The starting design is an antibody Fv directed at acyl CoA binding protein from Lautropia, and it sits on a largely helical surface of the target, held mainly by its VH loops. All structures and outcomes described here are computed predictions, not laboratory measurements.

Target: MTGGYVMSSLEDAFRKAQQDVHDLSVPPGRIMQLRLYALFMQATSGNASGARPGFSDFEARSRWDAWQALSGLAREDAMSEYIAEAGRLKYRQLLGAV

Starting design: VH: QVQLVESGGGVVRPGRSLRLSCAASGFNFWFSSMNWVRQAPGKGLEWVAYISFDGINKYYRDSVKGRFTISRDDSKNTLYLQMNSLRTEDTAVYYCAREFSYFGLHSYREKYMDVWGLGTTVTVSS VL: DIVMTQSPLSLSVTPGEPASISCRSSQSVVDSDGNNYLDWYLQKPGHSPQLLIYLASNRFSGVPDRFSGSGSGTEYTLKISRVEAEDVGVYYCMQSLEVPYTFGQGTKLEIK

Predicted complex (target, then binder):
Amino acid sequence: MTGGYVMSSLEDAFRKAQQDVHDLSVPPGRIMQLRLYALFMQATSGNASGARPGFSDFEARSRWDAWQALSGLAREDAMSEYIAEAGRLKYRQLLGAV
Amino acid sequence: QVQLVESGGGVVRPGRSLRLSCAASGFNFWFSSMNWVRQAPGKGLEWVAYISFDGINKYYRDSVKGRFTISRDDSKNTLYLQMNSLRTEDTAVYYCAREFSYFGLHSYREKYMDVWGLGTTVTVSS
Amino acid sequence: DIVMTQSPLSLSVTPGEPASISCRSSQSVVDSDGNNYLDWYLQKPGHSPQLLIYLASNRFSGVPDRFSGSGSGTEYTLKISRVEAEDVGVYYCMQSLEVPYTFGQGTKLEIK
């Protein structure tokens, strides 16, 4: 097991991906934003917890529901999916800048 | 171009209300935590309020708690500060600022306010 | 609240000379992660603040290498190795360890 090196590489990629998502000049649509949010929360906090937000707080409720839908996904798998999505969005935006 | 533009400042009497807006463009507002920072005439910088990128966590300086409300509308890429029961000591230029926070498995944290708006002036006088 | 105290409050520097600004916190701004949650900002005349240094010693992107930050615990220093005319303005330290985030009083840097 190459634990220290492997963990460092994955964490570096996740840090980079968070910065890339933050700095997207043309943000993706709502569905992809909710998916990025859910993957981020699953990766950093694990399974959704606490009470489902109330009906009147539609934005918080949508975020919580997207996160809850990933319950059971391992943190490292959520991290890897987030990294992959961030990479695809960054690549697509670089190409779209033509 | 990464940009933050505040609006909604003005001259009002004590006890009145104002709502400040901060329009964001050129970056992913959905994933940016945001702050309001103010500067009274001839004075230093003073942090006012924070809202997390997901809107769940909101924090205020003690002197504005119960009077000011920070909020965000991600569909409009806009941050808000609702200011009620205004006092003369609230007179300042109000800046919004974007915050990046890194979160990872190794507790490495990067946190900084890297993009600031141009400011909007609030004057509270009798 | 963590009180941030800067010194000096005013500096007048000949171009090309070094400058040093101190910032002291009323309690440690180091977290359990080992980071120093101390940032430096410059507010140029007529402009909004801009980030220079974060986590005590990391230069923000695009900040010239003549700016450096150091320190730990409760004592921090911003150094400018060779002051240029464009460095004029007010320098603020800020702790971001805990809310409320708090700034120092500011240090006004002028050219002689």

Numbering runs sequentially along each chain; binder residues are marked VH or VL, and unmarked residues belong to the target. In CDR-H1, VH Asn28 hydrogen-bonds to the target backbone around His22. VH Trp30, VH Phe31 and, from CDR-H2, VH Phe53 gather around Tyr37, while CDR-H3 lies along the helix running from Glu11 to His22. Salt bridges join VH Asp74 to Arg63, VH Arg98 to Asp23 and VH Glu110 to Arg15. Each trial is compared with the parent, the best design up to that point.

Trial 1 makes VL D33Y in CDR-L1, where the aspartate has no stable contact with the target. The variant ranks higher and becomes the parent. The tyrosine finds no steady partner either, so the contacts do not explain the gain.

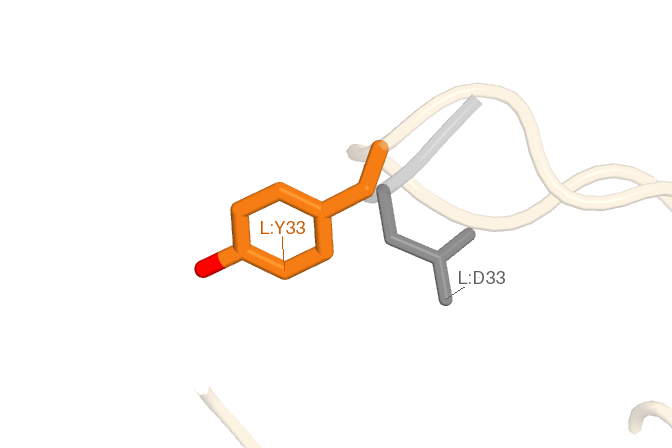
VL D33Y, with the old side chain gray and the new one orange; target residues, blue in close-ups, are too distant to appear here. In every panel, a dashed line is a polar contact in that particular model; the text follows the consensus of the predictions, so the two can differ.

Trial 2, VH N28Q, lengthens an asparagine that hydrogen-bonds to Gln33 and the backbone of Val21, His22 and Leu24. The result is a large predicted loss. Glutamine keeps bonds to His22 and Leu24 but loses those to Val21 and Gln33, and VH Trp30 repacks. The extra methylene probably puts the amide out of register.

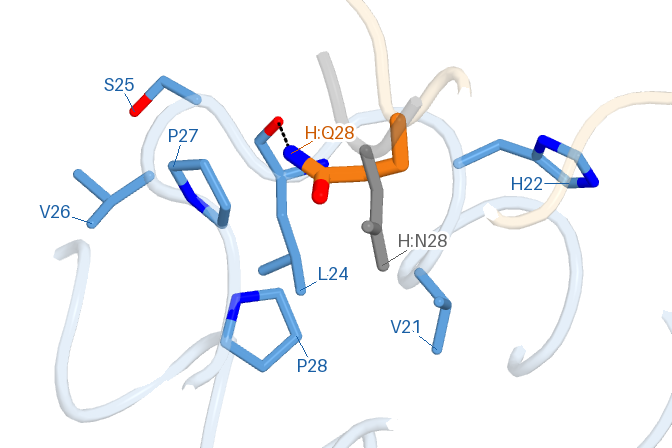
VH N28Q beside the target stretch from Val21 to Pro28.

Trial 3 tests VH D54F in CDR-H2, where the parent's aspartate rests against Tyr37 and Arg63. It ranks far lower. No reliable binding arrangement emerges; a small acidic residue may suit the neighborhood of Arg63 better than a bulky nonpolar one.

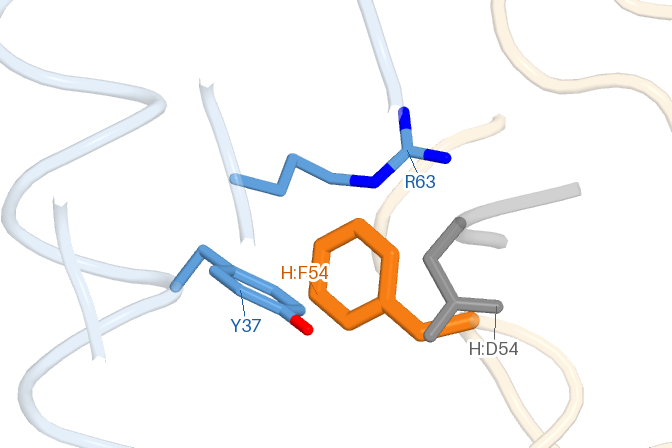
VH D54F with target Tyr37 and Arg63.

In trial 4, VH F31M replaces a ring that lies against Val21, Gln33, Leu36 and Tyr37. The modelled interface deteriorates sharply. Methionine touches only His22, and VH Asn28 loses its bonds to Leu24 and Gln33, suggesting that the ring both fills a hydrophobic patch and positions the loop.

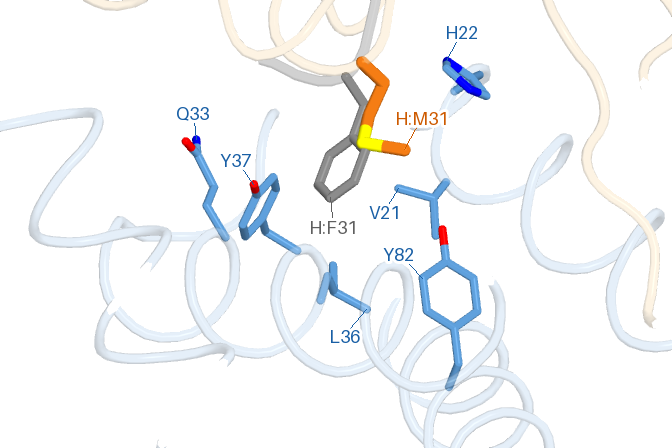
VH F31M among target Val21, His22, Gln33, Leu36 and Tyr37.

Trial 5, VH F53N, puts a small amide in place of the ring that meets Tyr37 and Phe40. This is predicted to be severely damaging. The complex cannot be placed with confidence, plausibly because a short polar side chain covers these aromatics poorly.

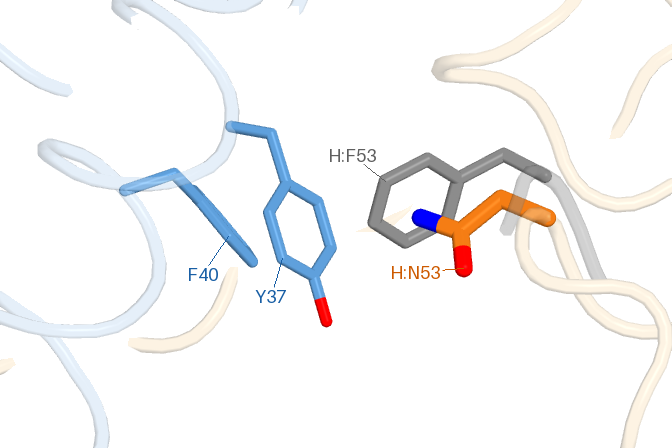
VH F53N with target Tyr37 and Phe40.

Trial 6 offers the same aromatic pair a flexible hydrophobic partner, VH F53M. Predicted affinity is much lower. Methionine still reaches Tyr37 and Phe40 and adds a backbone hydrogen bond to Arg63, while VH Ser32 loses its bond to His22. Together, the two substitutions suggest that the flat ring matters beyond hydrophobicity alone.

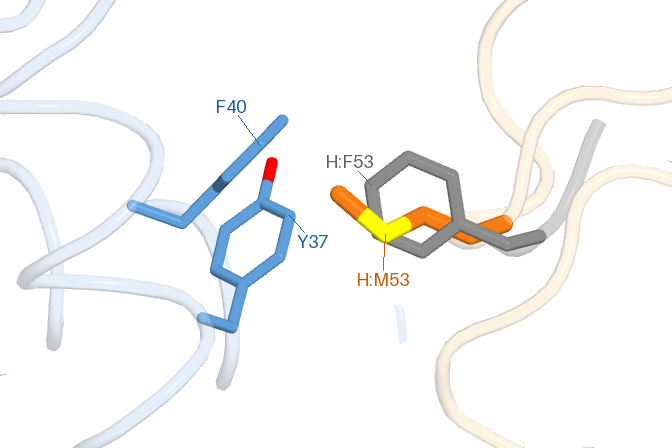
VH F53M with target Tyr37 and Phe40.

Trial 7 moves to CDR-H3 with VH Y102K, at a tyrosine lying against Arg15 and Gln18. The variant ranks far below the parent. Its placement is uncertain, but lysine removes a broad packing surface and may be repelled by Arg15.

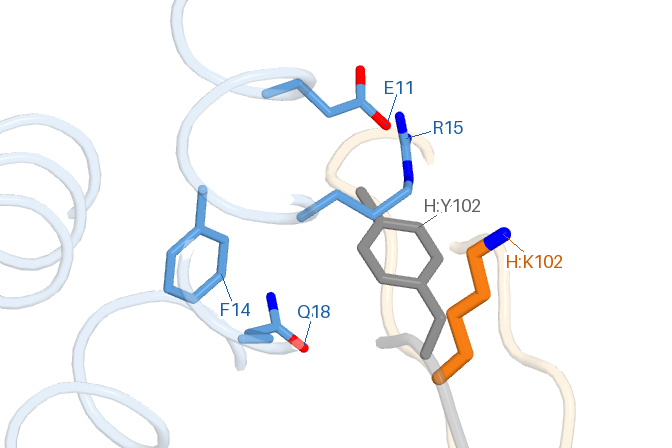
VH Y102K near target Glu11, Phe14, Arg15 and Gln18.

Trial 8, VH D54M, returns to the aspartate beside Tyr37 and Arg63. A large predicted loss follows. The binder shifts, the methionine meets Arg30, Leu34 and Glu59, and VH Trp30 leaves Leu34 and Arg63. As with phenylalanine, added bulk or lost charge could be responsible.

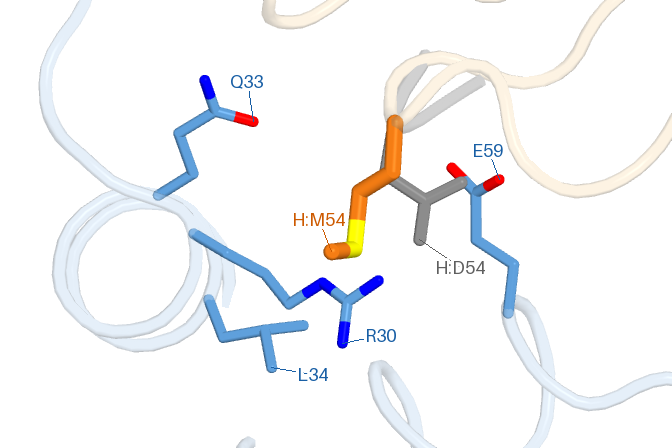
VH D54M with target Arg30, Gln33, Leu34 and Glu59, the old binder superimposed on the new pose.

Trial 9 introduces VH G26T at a CDR-H1 glycine that only grazes Asp23, Leu24 and Ser25. The modelled interface deteriorates greatly. Threonine just brushes Ser25, and nearby VH Asn28 loses hydrogen bonds to His22 and Gln33. Glycine may allow a loop shape that a branched residue disturbs.

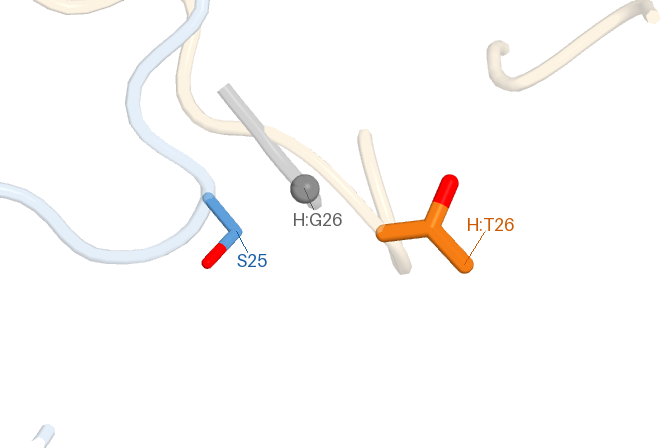
VH G26T next to target Ser25.

In trial 10, VH W30F reduces the size of a ring system that contacts Gln33, Leu34, Tyr37 and Arg63. The change is predicted to be advantageous and is carried forward. Phenylalanine retains only Gln33 and Arg63, while VH Ser32 now packs against His22. The smaller ring perhaps lets the loop settle more comfortably.

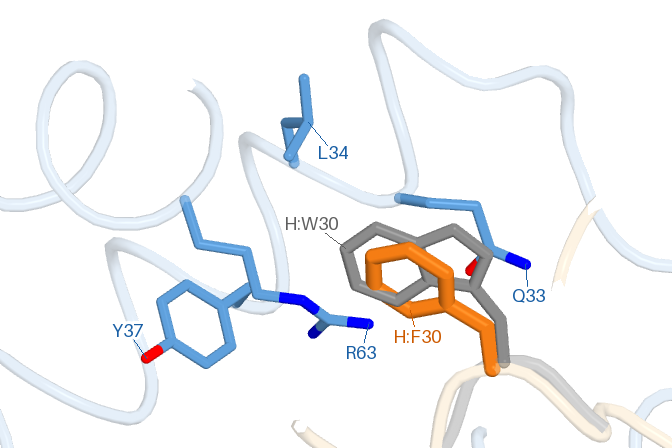
VH W30F with target Gln33, Leu34, Tyr37 and Arg63.

Trial 11, VH F100M, alters the CDR-H3 ring spanning Gln18, Gln19 and His22. It ranks lower. Methionine keeps only His22, and although other contacts form nearby, VH Ser32 and VH Arg98 both lose hydrogen bonds to that histidine. The ring seems to help organize this polar cluster.

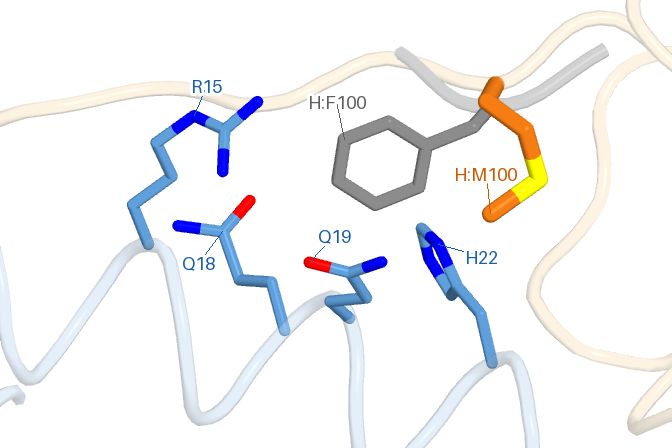
VH F100M with target Arg15, Gln18, Gln19 and His22.

Trial 12 applies VH F30A to the phenylalanine now touching Gln33 and Arg63. Predicted affinity is far lower, and no dependable pose is found. Since both tryptophan and phenylalanine support the interface, a methyl group probably leaves too much space unfilled.

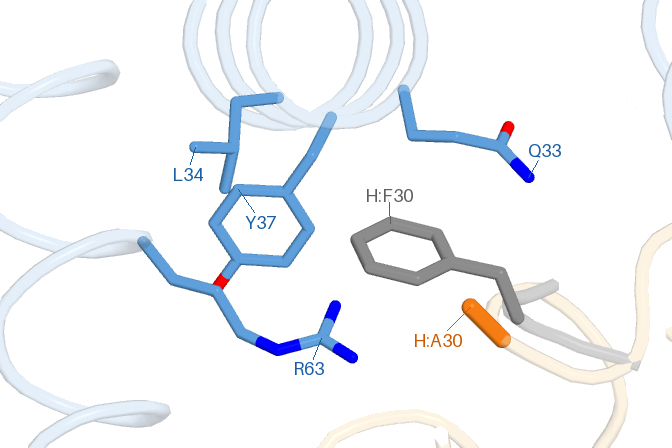
VH F30A overlaid on the parent's pose, with target Gln33, Leu34, Tyr37 and Arg63.

Trial 13 makes VL Y54D, at a framework tyrosine hydrogen-bonded to Arg15. The ranking is essentially unchanged, and the parent stays. Aspartate makes no lasting contact, and VH Leu105 loses its backbone bond to Glu11, so both bonds appear dispensable.

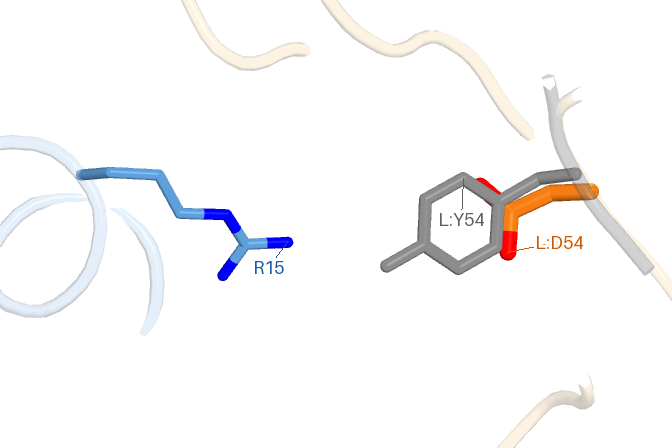
VL Y54D with target Arg15.

Trial 14, VH F100L, puts a branched aliphatic side chain where the ring covers Gln18, Gln19 and His22. The predicted loss is large. Like methionine, leucine reaches only His22, and the same hydrogen bonds from VH Ser32 and VH Arg98 disappear. This again points to a need for the ring, though the contacts do not show why leucine fares worse.

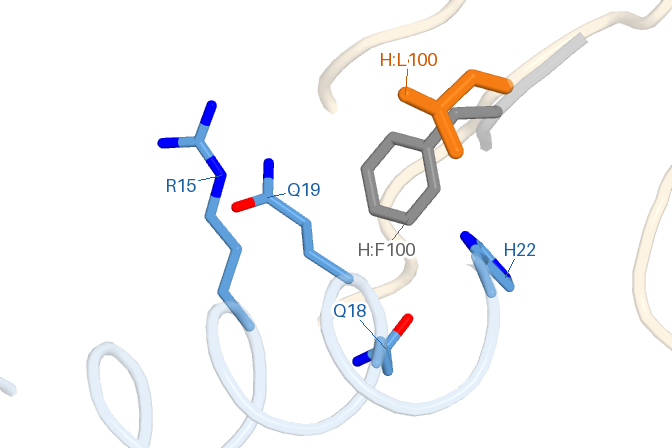
VH F100L with target Arg15, Gln18, Gln19 and His22.

In trial 15, VH L105V shortens a CDR-H3 leucine that touches Glu11 and Met79 and makes a backbone hydrogen bond to Glu11. The change is predicted to be tolerated, with no clear gain, and is not kept. Valine loses the bond but packs against both residues, which apparently suffices.

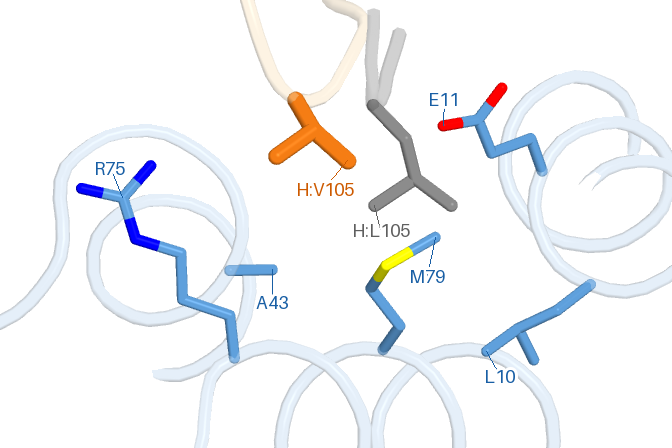
VH L105V among target Leu10, Glu11, Ala43, Arg75 and Met79.

Trial 16 tests VH Y112W, at a CDR-H3 tyrosine that hydrogen-bonds to Gln19. The modelled interface improves, making this variant the parent. Tryptophan gives up that bond and only skims Arg15; VH Tyr102 gains contact with Met7, while VH Ser32 packing and the VH Leu105 backbone bond are lost. The larger ring may reshape the loop, but the contacts offer no clear explanation.

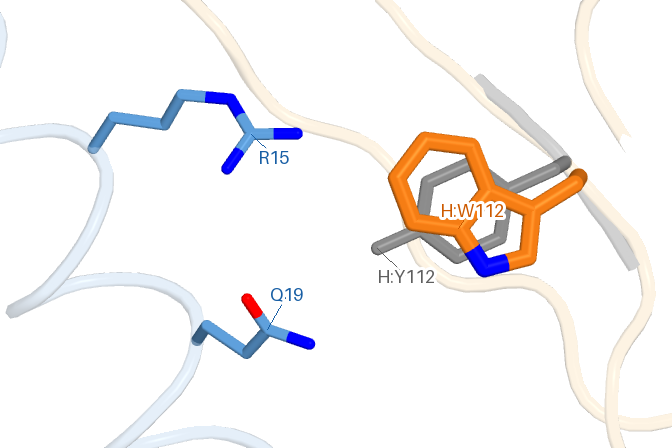
VH Y112W with target Arg15 and Gln19.

Trial 17, VL Y33F, removes the hydroxyl from a tyrosine that, in the current parent, leans on Tyr5. The two designs rank about level, so the parent is retained. Phenylalanine makes the same contact, implying that the hydroxyl adds little.

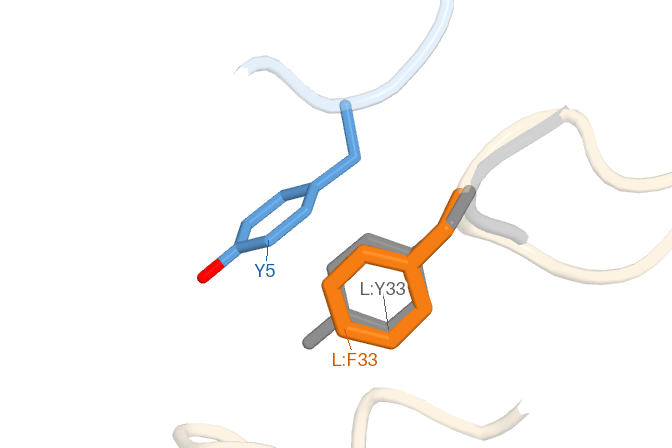
VL Y33F with target Tyr5.

The best design overall carries VL D33Y + VH W30F + VH Y112W. It ranks far higher than the start, and its interface is predicted with confidence.

Final design: VH: QVQLVESGGGVVRPGRSLRLSCAASGFNFFFSSMNWVRQAPGKGLEWVAYISFDGINKYYRDSVKGRFTISRDDSKNTLYLQMNSLRTEDTAVYYCAREFSYFGLHSYREKWMDVWGLGTTVTVSS VL: DIVMTQSPLSLSVTPGEPASISCRSSQSVVDSYGNNYLDWYLQKPGHSPQLLIYLASNRFSGVPDRFSGSGSGTEYTLKISRVEAEDVGVYYCMQSLEVPYTFGQGTKLEIK

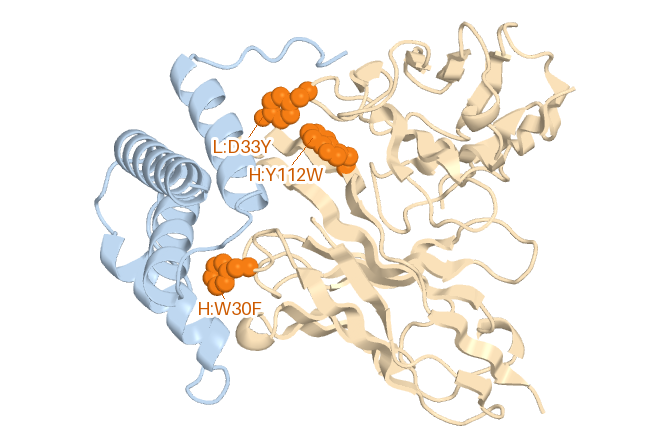
The whole final complex, target pale blue and binder pale orange, with side chains that differ from the start as orange spheres.

Against this target, the predictions favor aromatic rings at the center of the interface: VH Phe31 against Val21, Leu36 and Tyr37, VH Phe53 against Tyr37 and Phe40, VH Phe100 over Gln19 and His22, and VH Tyr102 along Arg15 and Gln18. At VH position 30, phenylalanine is preferred to tryptophan, and alanine appears much too small. Around these rings they favor compact residues: VH Gly26, VH Asn28 with its bonds to the target backbone, and VH Asp54 beside Arg63. The salt bridges to Arg15, Asp23 and Arg63 persist, although no trial tests them.

The periphery is more permissive in these models. Tryptophan is favored at VH position 112, either tyrosine or phenylalanine serves at VL position 33 near Tyr5, and VH L105V and VL Y54D make little difference. The predictions argue against replacing the central rings with aliphatic or polar side chains, even hydrophobic ones of similar size, and against enlarging the compact residues that flank them.